# A nanobody on the sheet of a DUF3558 protein

The surface this nanobody covers is a stretch of beta strands and surrounding loops on a DUF3558 domain-containing protein from Allokutzneria. It mixes hydrophobic side chains with polar and charged ones. All structures and outcomes here are model predictions, and none has been checked by experiment.

Target sequence: MPDHPVRRLGLIAVVLAVAITGCTTSQAGTAIPQDTITEVARPAATTTRRADRPRELKLDNIRPCELLTPAQRQELKIDQPFKELTEYNFNAPVCDFHSNPETASIVFVVLLDRDADFFAPGKLAAETRAIRVLGFPAFEAHVKQGKPGNEGCSVNVGVADGQVLRTQYVEQGRYKDPLSHEELCRRATRNAEIAVGNLLARG

Starting nanobody: EVQLQASGGGLVQAGGSLRLSCAASRSLATSYSTGWYRQAPGKQRELVASINRGGDTYYPDSVKGRFAISRDNAENTVYLQMNSLKPEDTAVYYCNTEVMMEIEFWGQGTQVTVSS

A model of the two together, with the target as the first chain:
Amino acid sequence: MPDHPVRRLGLIAVVLAVAITGCTTSQAGTAIPQDTITEVARPAATTTRRADRPRELKLDNIRPCELLTPAQRQELKIDQPFKELTEYNFNAPVCDFHSNPETASIVFVVLLDRDADFFAPGKLAAETRAIRVLGFPAFEAHVKQGKPGNEGCSVNVGVADGQVLRTQYVEQGRYKDPLSHEELCRRATRNAEIAVGNLLARG
Amino acid sequence: EVQLQASGGGLVQAGGSLRLSCAASRSLATSYSTGWYRQAPGKQRELVASINRGGDTYYPDSVKGRFAISRDNAENTVYLQMNSLKPEDTAVYYCNTEVMMEIEFWGQGTQVTVSS
Repeated sequence: MPDHPVRRLGLIAVVLAVAITGCTTSQAGTAIPQDTITEVARPAATTTRRADRPRELKLDNIRPCELLTPAQRQELKIDQPFKELTEYNFNAPVCDFHSNPETASIVFVVLLDRDADFFAPGKLAAETRAIRVLGFPAFEAHVKQGKPGNEGCSVNVGVADGQVLRTQYVEQGRYKDPLSHEELCRRATRNAEIAVGNLLARG
Repeated sequence: EVQLQASGGGLVQAGGSLRLSCAASRSLATSYSTGWYRQAPGKQRELVASINRGGDTYYPDSVKGRFAISRDNAENTVYLQMNSLKPEDTAVYYCNTEVMMEIEFWGQGTQVTVSS
């Protein structure tokens, strides 16, 4: 079994021995159960939304089809008219930029009703990791069991409180030479960087 | 969320046909992809048909030419037509939709049994 000794904090005996016994015992003076105190005195949920980004990039007035310039669309081999859609399960604006040469689409989704934590590891049936996109917290994910020729990777960037810019690079019938998950995710992350960079340039 | 209900399974003789239905509680027209999987006892679940948002279909070689997936957007339903059934097709069949890739929903299985 390959273990990560660094992940086993038991090897850091200094941390365990020093911090645990003294501080915990002094807290035993509180009469109120932890559930009650935790529930009443939990401001952390509101503050964690804002702690971790360079600034807020509000999406309230952003149309996702404006997130690539014409020059960027050409460079990314987007050769089809973009499709403006609504994702009904999230009531979210969507733009689909399709490339026939790549047999794939770049998709942007503007989510105005959740934080990026929705996409964190363990929340969905996906292979997920935390990344940064131009300093913004983000989650990169791909399905564990995809459909051949139609796989993709998403990058969900926490751009503001309760707002996520979701980028997808998705194959659309690419049966002959499907891309690896690594390459799908590299492309999704690149496209997220382009879109976030464009948002930063506007404001 | 999207609820999927698979139906249409049953017992059929080899060489026969069945049509499975997967009724969705919401439109599947914008789903990234929708598909049918099967799982026989002691085996891994395997994809047997998929249809993407653009209408492109995929089948593994084991069922190609015998199975056909279709989608009726007006009825929020995906079908699997299974022809020339073999005993090896005996399995529980599941439908699945990927609304946005890793955001996916599964139906409960429907049993298909092909007798020799």

Numbering runs sequentially along each chain, without an antibody scheme. Each mutant is built on the current lead, initially the starting nanobody, and compared with it.

## CDR2 and CDR3 across the sheet

What does S50Q+R53S+I103R do? The binder's Ser50 rests against the target's Lys147, Arg53 forms a salt bridge with Asp96, and Ile103 lies on Phe90 and Leu124. The mutant ranks far worse, with no reliable binding pose. Putting a charge on that hydrophobic patch may be costly, but the swaps cannot be separated.

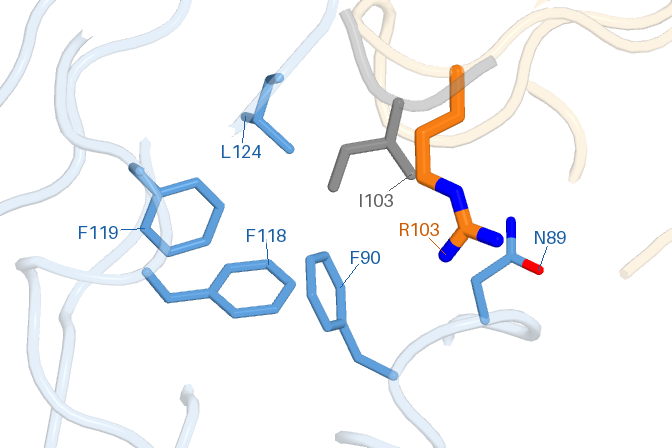
I103R near Phe90, Phe118 and Leu124, with the old side chain gray, the new one orange and target residues blue. Here and below, any dashes link polar atoms that lie close in one sampled model; the text follows the consensus of the predictions, so the two can differ.

How does R53K+M100K fare? Besides the Arg53 bridge, it alters the binder's Met100, which contacts the target's Glu87, Phe90, Val109 and Arg166. Predicted affinity is much lower, and no dependable pose emerges. Lysine at 100 could be unwelcome beside hydrophobic residues and a positive arginine.

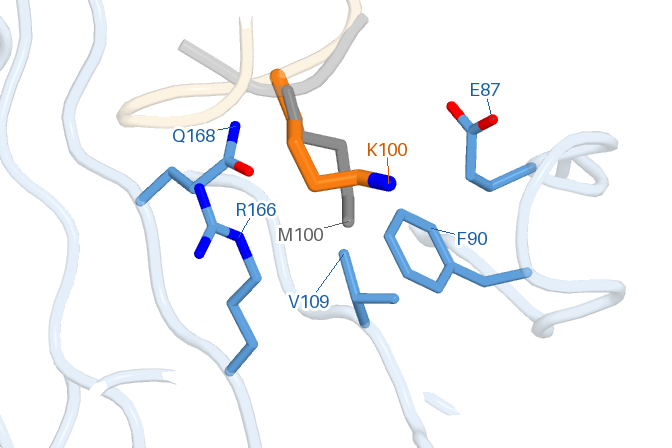
M100K, laid onto the earlier pose, near the target's Phe90, Val109 and Arg166.

What about R53H alone, at the bridge to the target's Asp96? It ranks about the same. Histidine hydrogen-bonds to Asp96 instead, which, with new hydrogen bonds elsewhere, may make up for the lost charge pair.

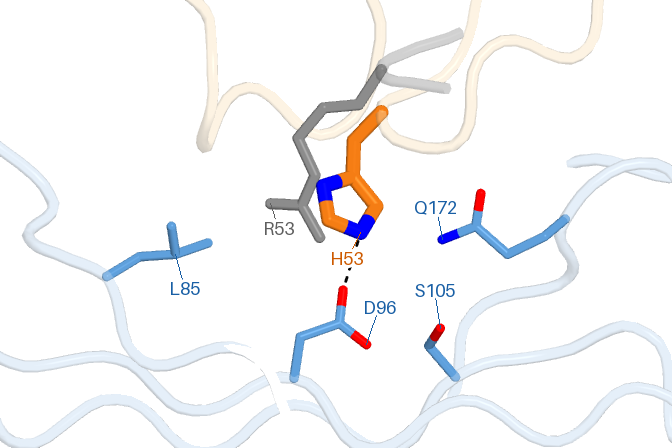
R53H with the target's Leu85, Asp96 and Gln172.

Does G35Q+R53H behave differently? The binder's Gly35 only grazes the target's Lys147, while Arg53 bridges to Asp96. Predicted affinity is essentially unchanged. The pose shifts, Gln35 still only brushes Lys147, and His53 sits loosely by Leu85 and Asp96. The bridge looks dispensable.

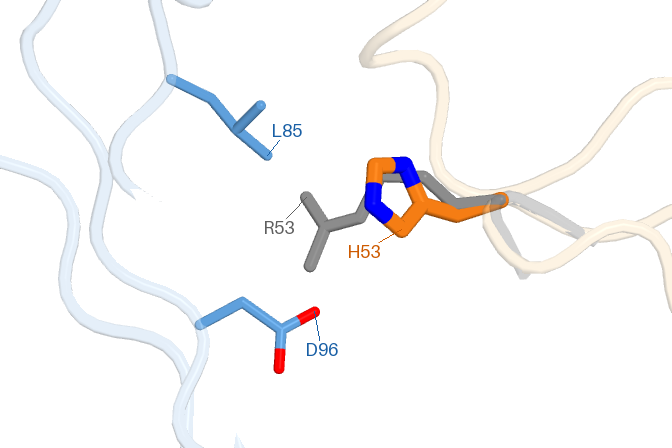
R53H by the target's Leu85 and Asp96, with the old binder laid onto the new pose.

What follows from T30I+N52F+E102K? The binder's Thr30 has no consistent partner, and Asn52 hydrogen-bonds to the target's Asn150. Glu102 touches Ala126 and Ala141, hydrogen-bonds to Ser154 and pairs with Arg166. This mutant ranks far worse and yields no trustworthy pose. Reversing the charge opposite Arg166 is a plausible cause, though either other swap could contribute.

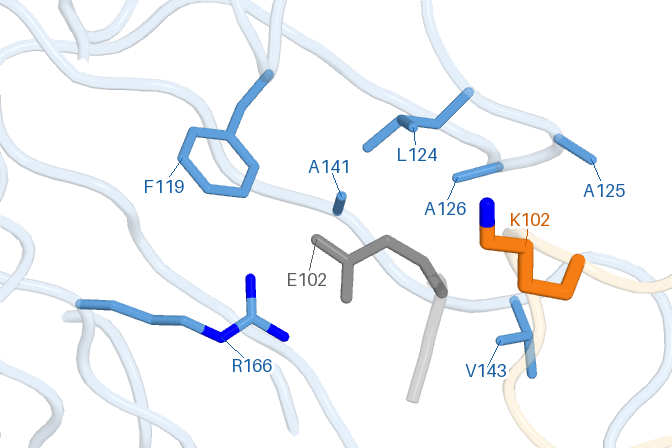
E102K, laid onto the earlier pose, near the target's Ala126, Ala141 and Arg166.

## CDR2 and the Gln172 loop

What happens with N52S+G54R? The binder's Asn52 bonds to the target's Asn150, whereas Gly54 makes no lasting contact. Predicted affinity is higher, and this becomes the current lead. Ser52 only skims Asn150 and Gln172, but Arg54 hydrogen-bonds to His98 and lies against both His98 and Gln172. The long side chain probably helps by reaching unused polar surface, although serine's share is unknown.

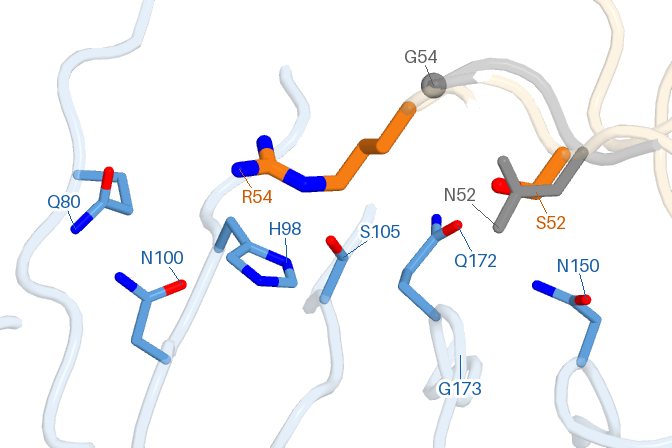
N52S+G54R with the target's His98, Asn150 and Gln172.

How does R53S, at the salt bridge to the target's Asp96, affect this lead? The ranking hardly moves, and the lead stays. Ser53 merely brushes Gln172. As with histidine, giving up the bridge costs little, perhaps because water competes well for those charges.

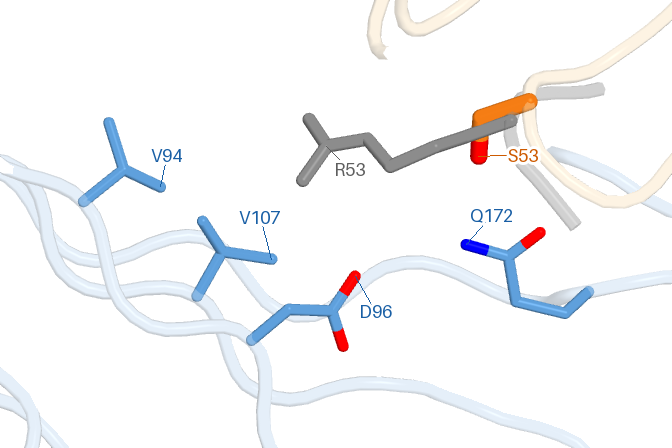
R53S near the target's Asp96 and Gln172.

What does D56N change, where the binder's aspartate rests on the target's Gly173? It ranks better and takes over as the current lead. Asn56 touches Gln172 as well as Gly173, and the binder's Ser52 gains a hydrogen bond to Gln172. A neutral amide may settle against this loop more easily than a carboxylate, which is harder to strip of water.

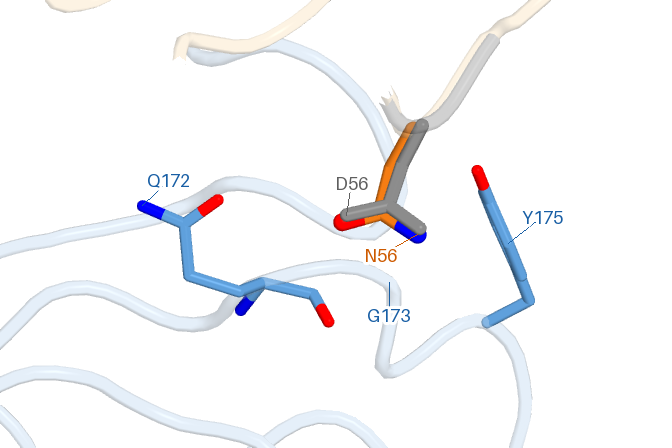
D56N beside the target's Gln172, Gly173 and Tyr175.

## Lys147 and the CDR1 edge

Where does S50T+E98I land? Both binder residues meet the target's Lys147, Ser50 by packing and Glu98 through a salt bridge. Predicted affinity is much lower. Thr50 has no steady partner, and Ile98 just grazes Gln145. Depriving the lysine of its countercharge is a likely reason, though neither swap is tested alone.

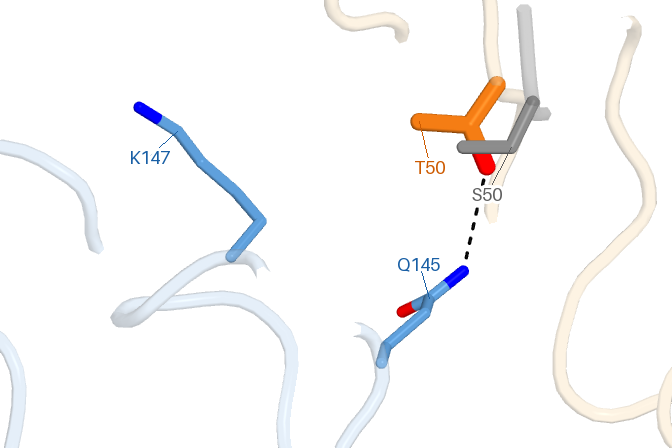
S50T near the target's Gln145 and Lys147.

And R26K+S27D? The binder's Arg26 and Ser27 both lie against the target's Tyr88, and the arginine hydrogen-bonds to its backbone. The mutant ranks worse. Asp27 keeps its contact, but Lys26 only skims Tyr88 and Asn89. Lysine may be a poor substitute for arginine's broad, flat bonding group here.

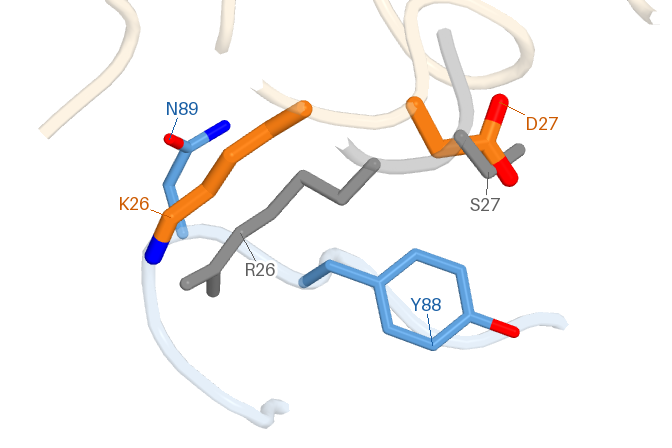
R26K+S27D with the target's Tyr88 and Asn89.

What is the effect of T30H? In the current lead, the binder's Thr30 touches the target's Leu85 and Glu87 and hydrogen-bonds to the latter. Predicted affinity is lower. His30 retains only Leu85, and nearby contacts with Tyr88 and Asn89 fall away. The ring probably cannot match the placement of threonine's small hydroxyl.

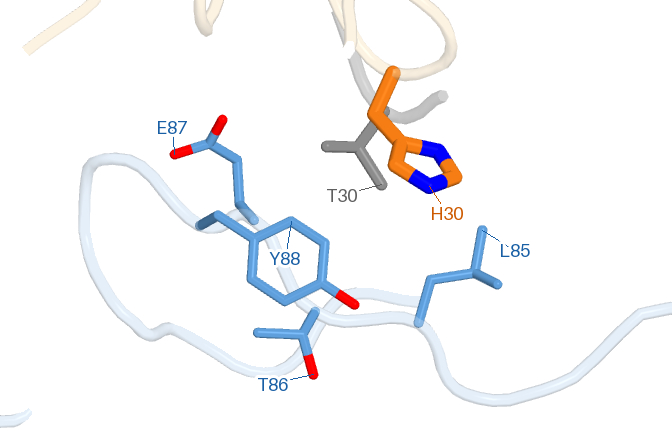
T30H along the target's strand from Leu85 to Glu87.

How does Y32D+R54K+V99N compare? The binder's Tyr32 bonds to the backbone of the target's Asn150 and covers Val170. Arg54 engages His98 and Gln172, and Val99 lies on Glu87, Asn89 and Phe90. The mutant ranks far worse. In a shifted pose, Asp32 bonds to Gln168, Lys54 pairs with Asp96, and Asn99 bonds to Glu87. These polar links apparently fail to repay the lost packing on Val170 and Phe90.

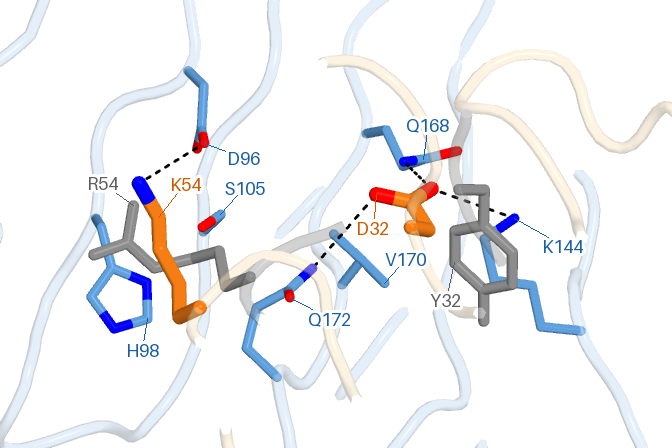
Y32D+R54K with the target's Asp96, His98, Gln168 and Val170.

## The middle of the sheet and its rim

What comes of T34N+N56Q+M100F? The binder's Thr34 has no regular target contact, Asn56 rests on the target's Gln172 and Gly173, and Met100 meets Phe90, Val109 and Arg166, with a backbone hydrogen bond to the arginine. Predicted affinity is higher, making this the current lead. Asn34 stays out of contact and Gln56 keeps the same partners. Phe100 loses the backbone bond but reaches Leu111 too. Fuller hydrophobic packing is an appealing explanation, though the gain belongs to the swaps together.

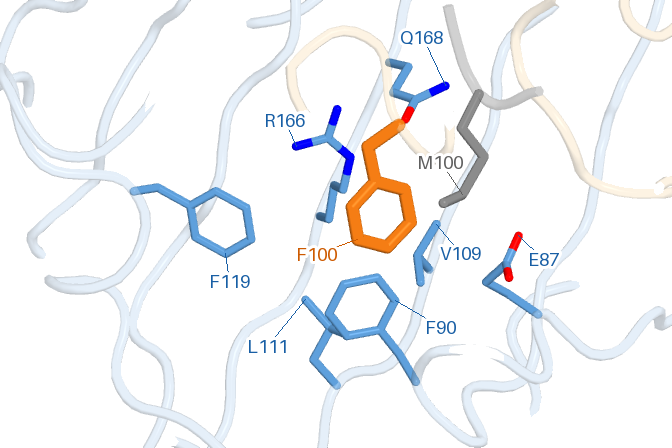
M100F among the target's Phe90, Val109, Leu111 and Arg166.

What about M101N next door, where the binder's methionine lies along the target's Gly152, Cys153 and Ser154? It ranks far worse. Asn101 gains a backbone hydrogen bond with Val143, but of its old partners keeps only Gly152. A short polar side chain seems unable to cover this strand as methionine does.

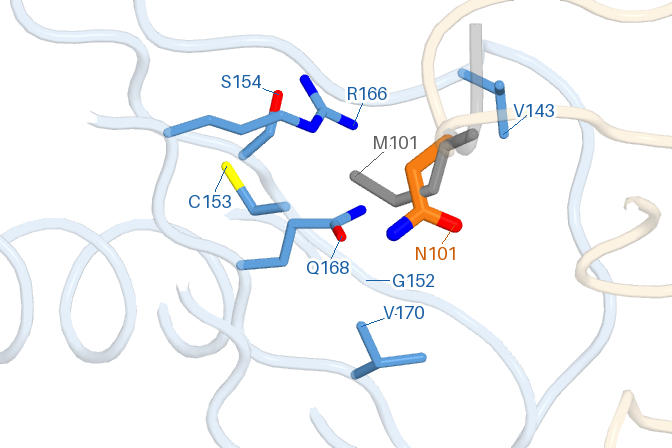
M101N near the target's Val143, Gly152, Cys153 and Ser154.

How does F100G fare, altering the binder's contact with the target's Phe90, Val109, Leu111 and Arg166? Predicted affinity is much lower. Gly100 is left faintly touching Arg166 and Gln168. Removing the side chain probably leaves the hydrophobic patch unfilled and loosens the loop.

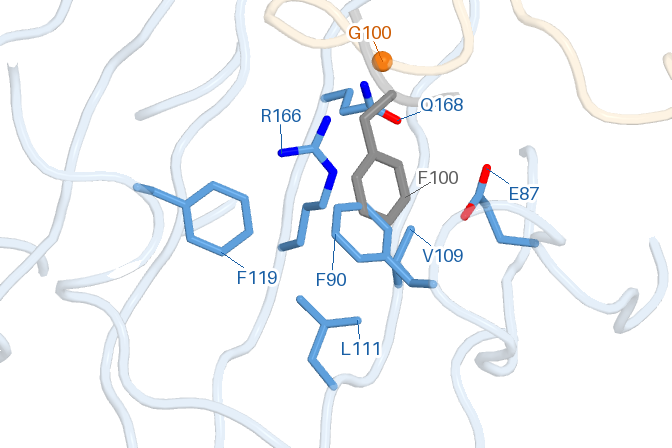
F100G with the target's Phe90, Val109, Leu111 and Arg166.

What does T30K do? The binder's Thr30 now touches the target's Leu85, Glu87 and Val94 and still hydrogen-bonds to Glu87. This mutant ranks far worse. Lys30 keeps only Leu85 and forms no salt bridge with the glutamate. Like histidine, it may be too large for a spot that suits threonine.

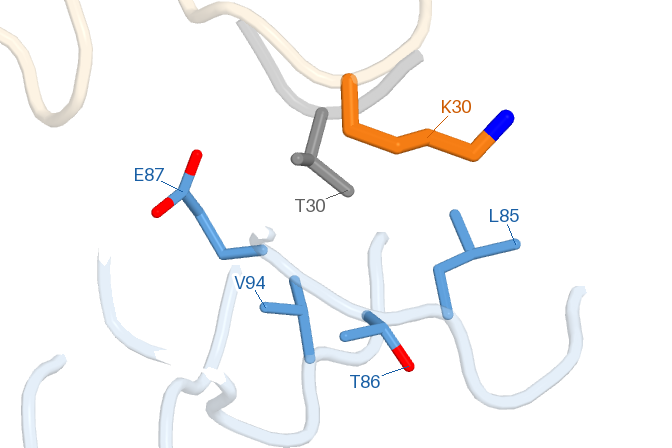
T30K near the target's Leu85, Glu87 and Val94.

## What the target asks of a binder

The best design carries T34N+N52S+G54R+D56Q+M100F, with position 56 changed by way of asparagine. It ranks far better than the start, and its interface is predicted with confidence.

Final nanobody: EVQLQASGGGLVQAGGSLRLSCAASRSLATSYSNGWYRQAPGKQRELVASISRRGQTYYPDSVKGRFAISRDNAENTVYLQMNSLKPEDTAVYYCNTEVFMEIEFWGQGTQVTVSS

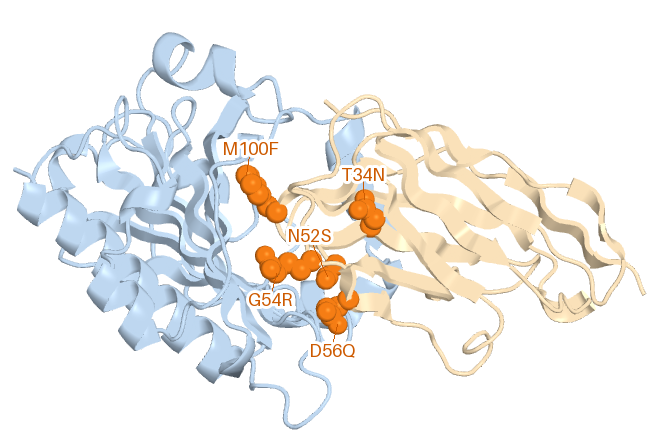
The final complex, target pale blue and binder pale orange, with side chains that differ from the start as orange spheres.

The predictions favor a hydrophobic core in CDR3. Binder position 100 wants a large nonpolar side chain over the target's Phe90, Val109 and Leu111, and 101 wants methionine's reach along Gly152 to Ser154. The binder's Val99 and Ile103 also cover Phe90, while its Glu98 and Glu102 pair with the target's Lys147 and Arg166. Those four were changed only in combinations, so the case for each is less direct.

Around the core, the models prefer the binder's small Thr30 against the target's Glu87 and a neutral amide at 56 by Gln172 and Gly173. They also favor Arg54, introduced alongside Ser52, reaching the target's His98. Position 53 tolerates histidine or serine despite arginine's salt bridge.

The clearest things to avoid are glycine at 100, asparagine at 101, and histidine or lysine at 30. The combined swaps also caution against putting charges on the hydrophobic patch or removing the acidic partners of the target's Lys147 and Arg166.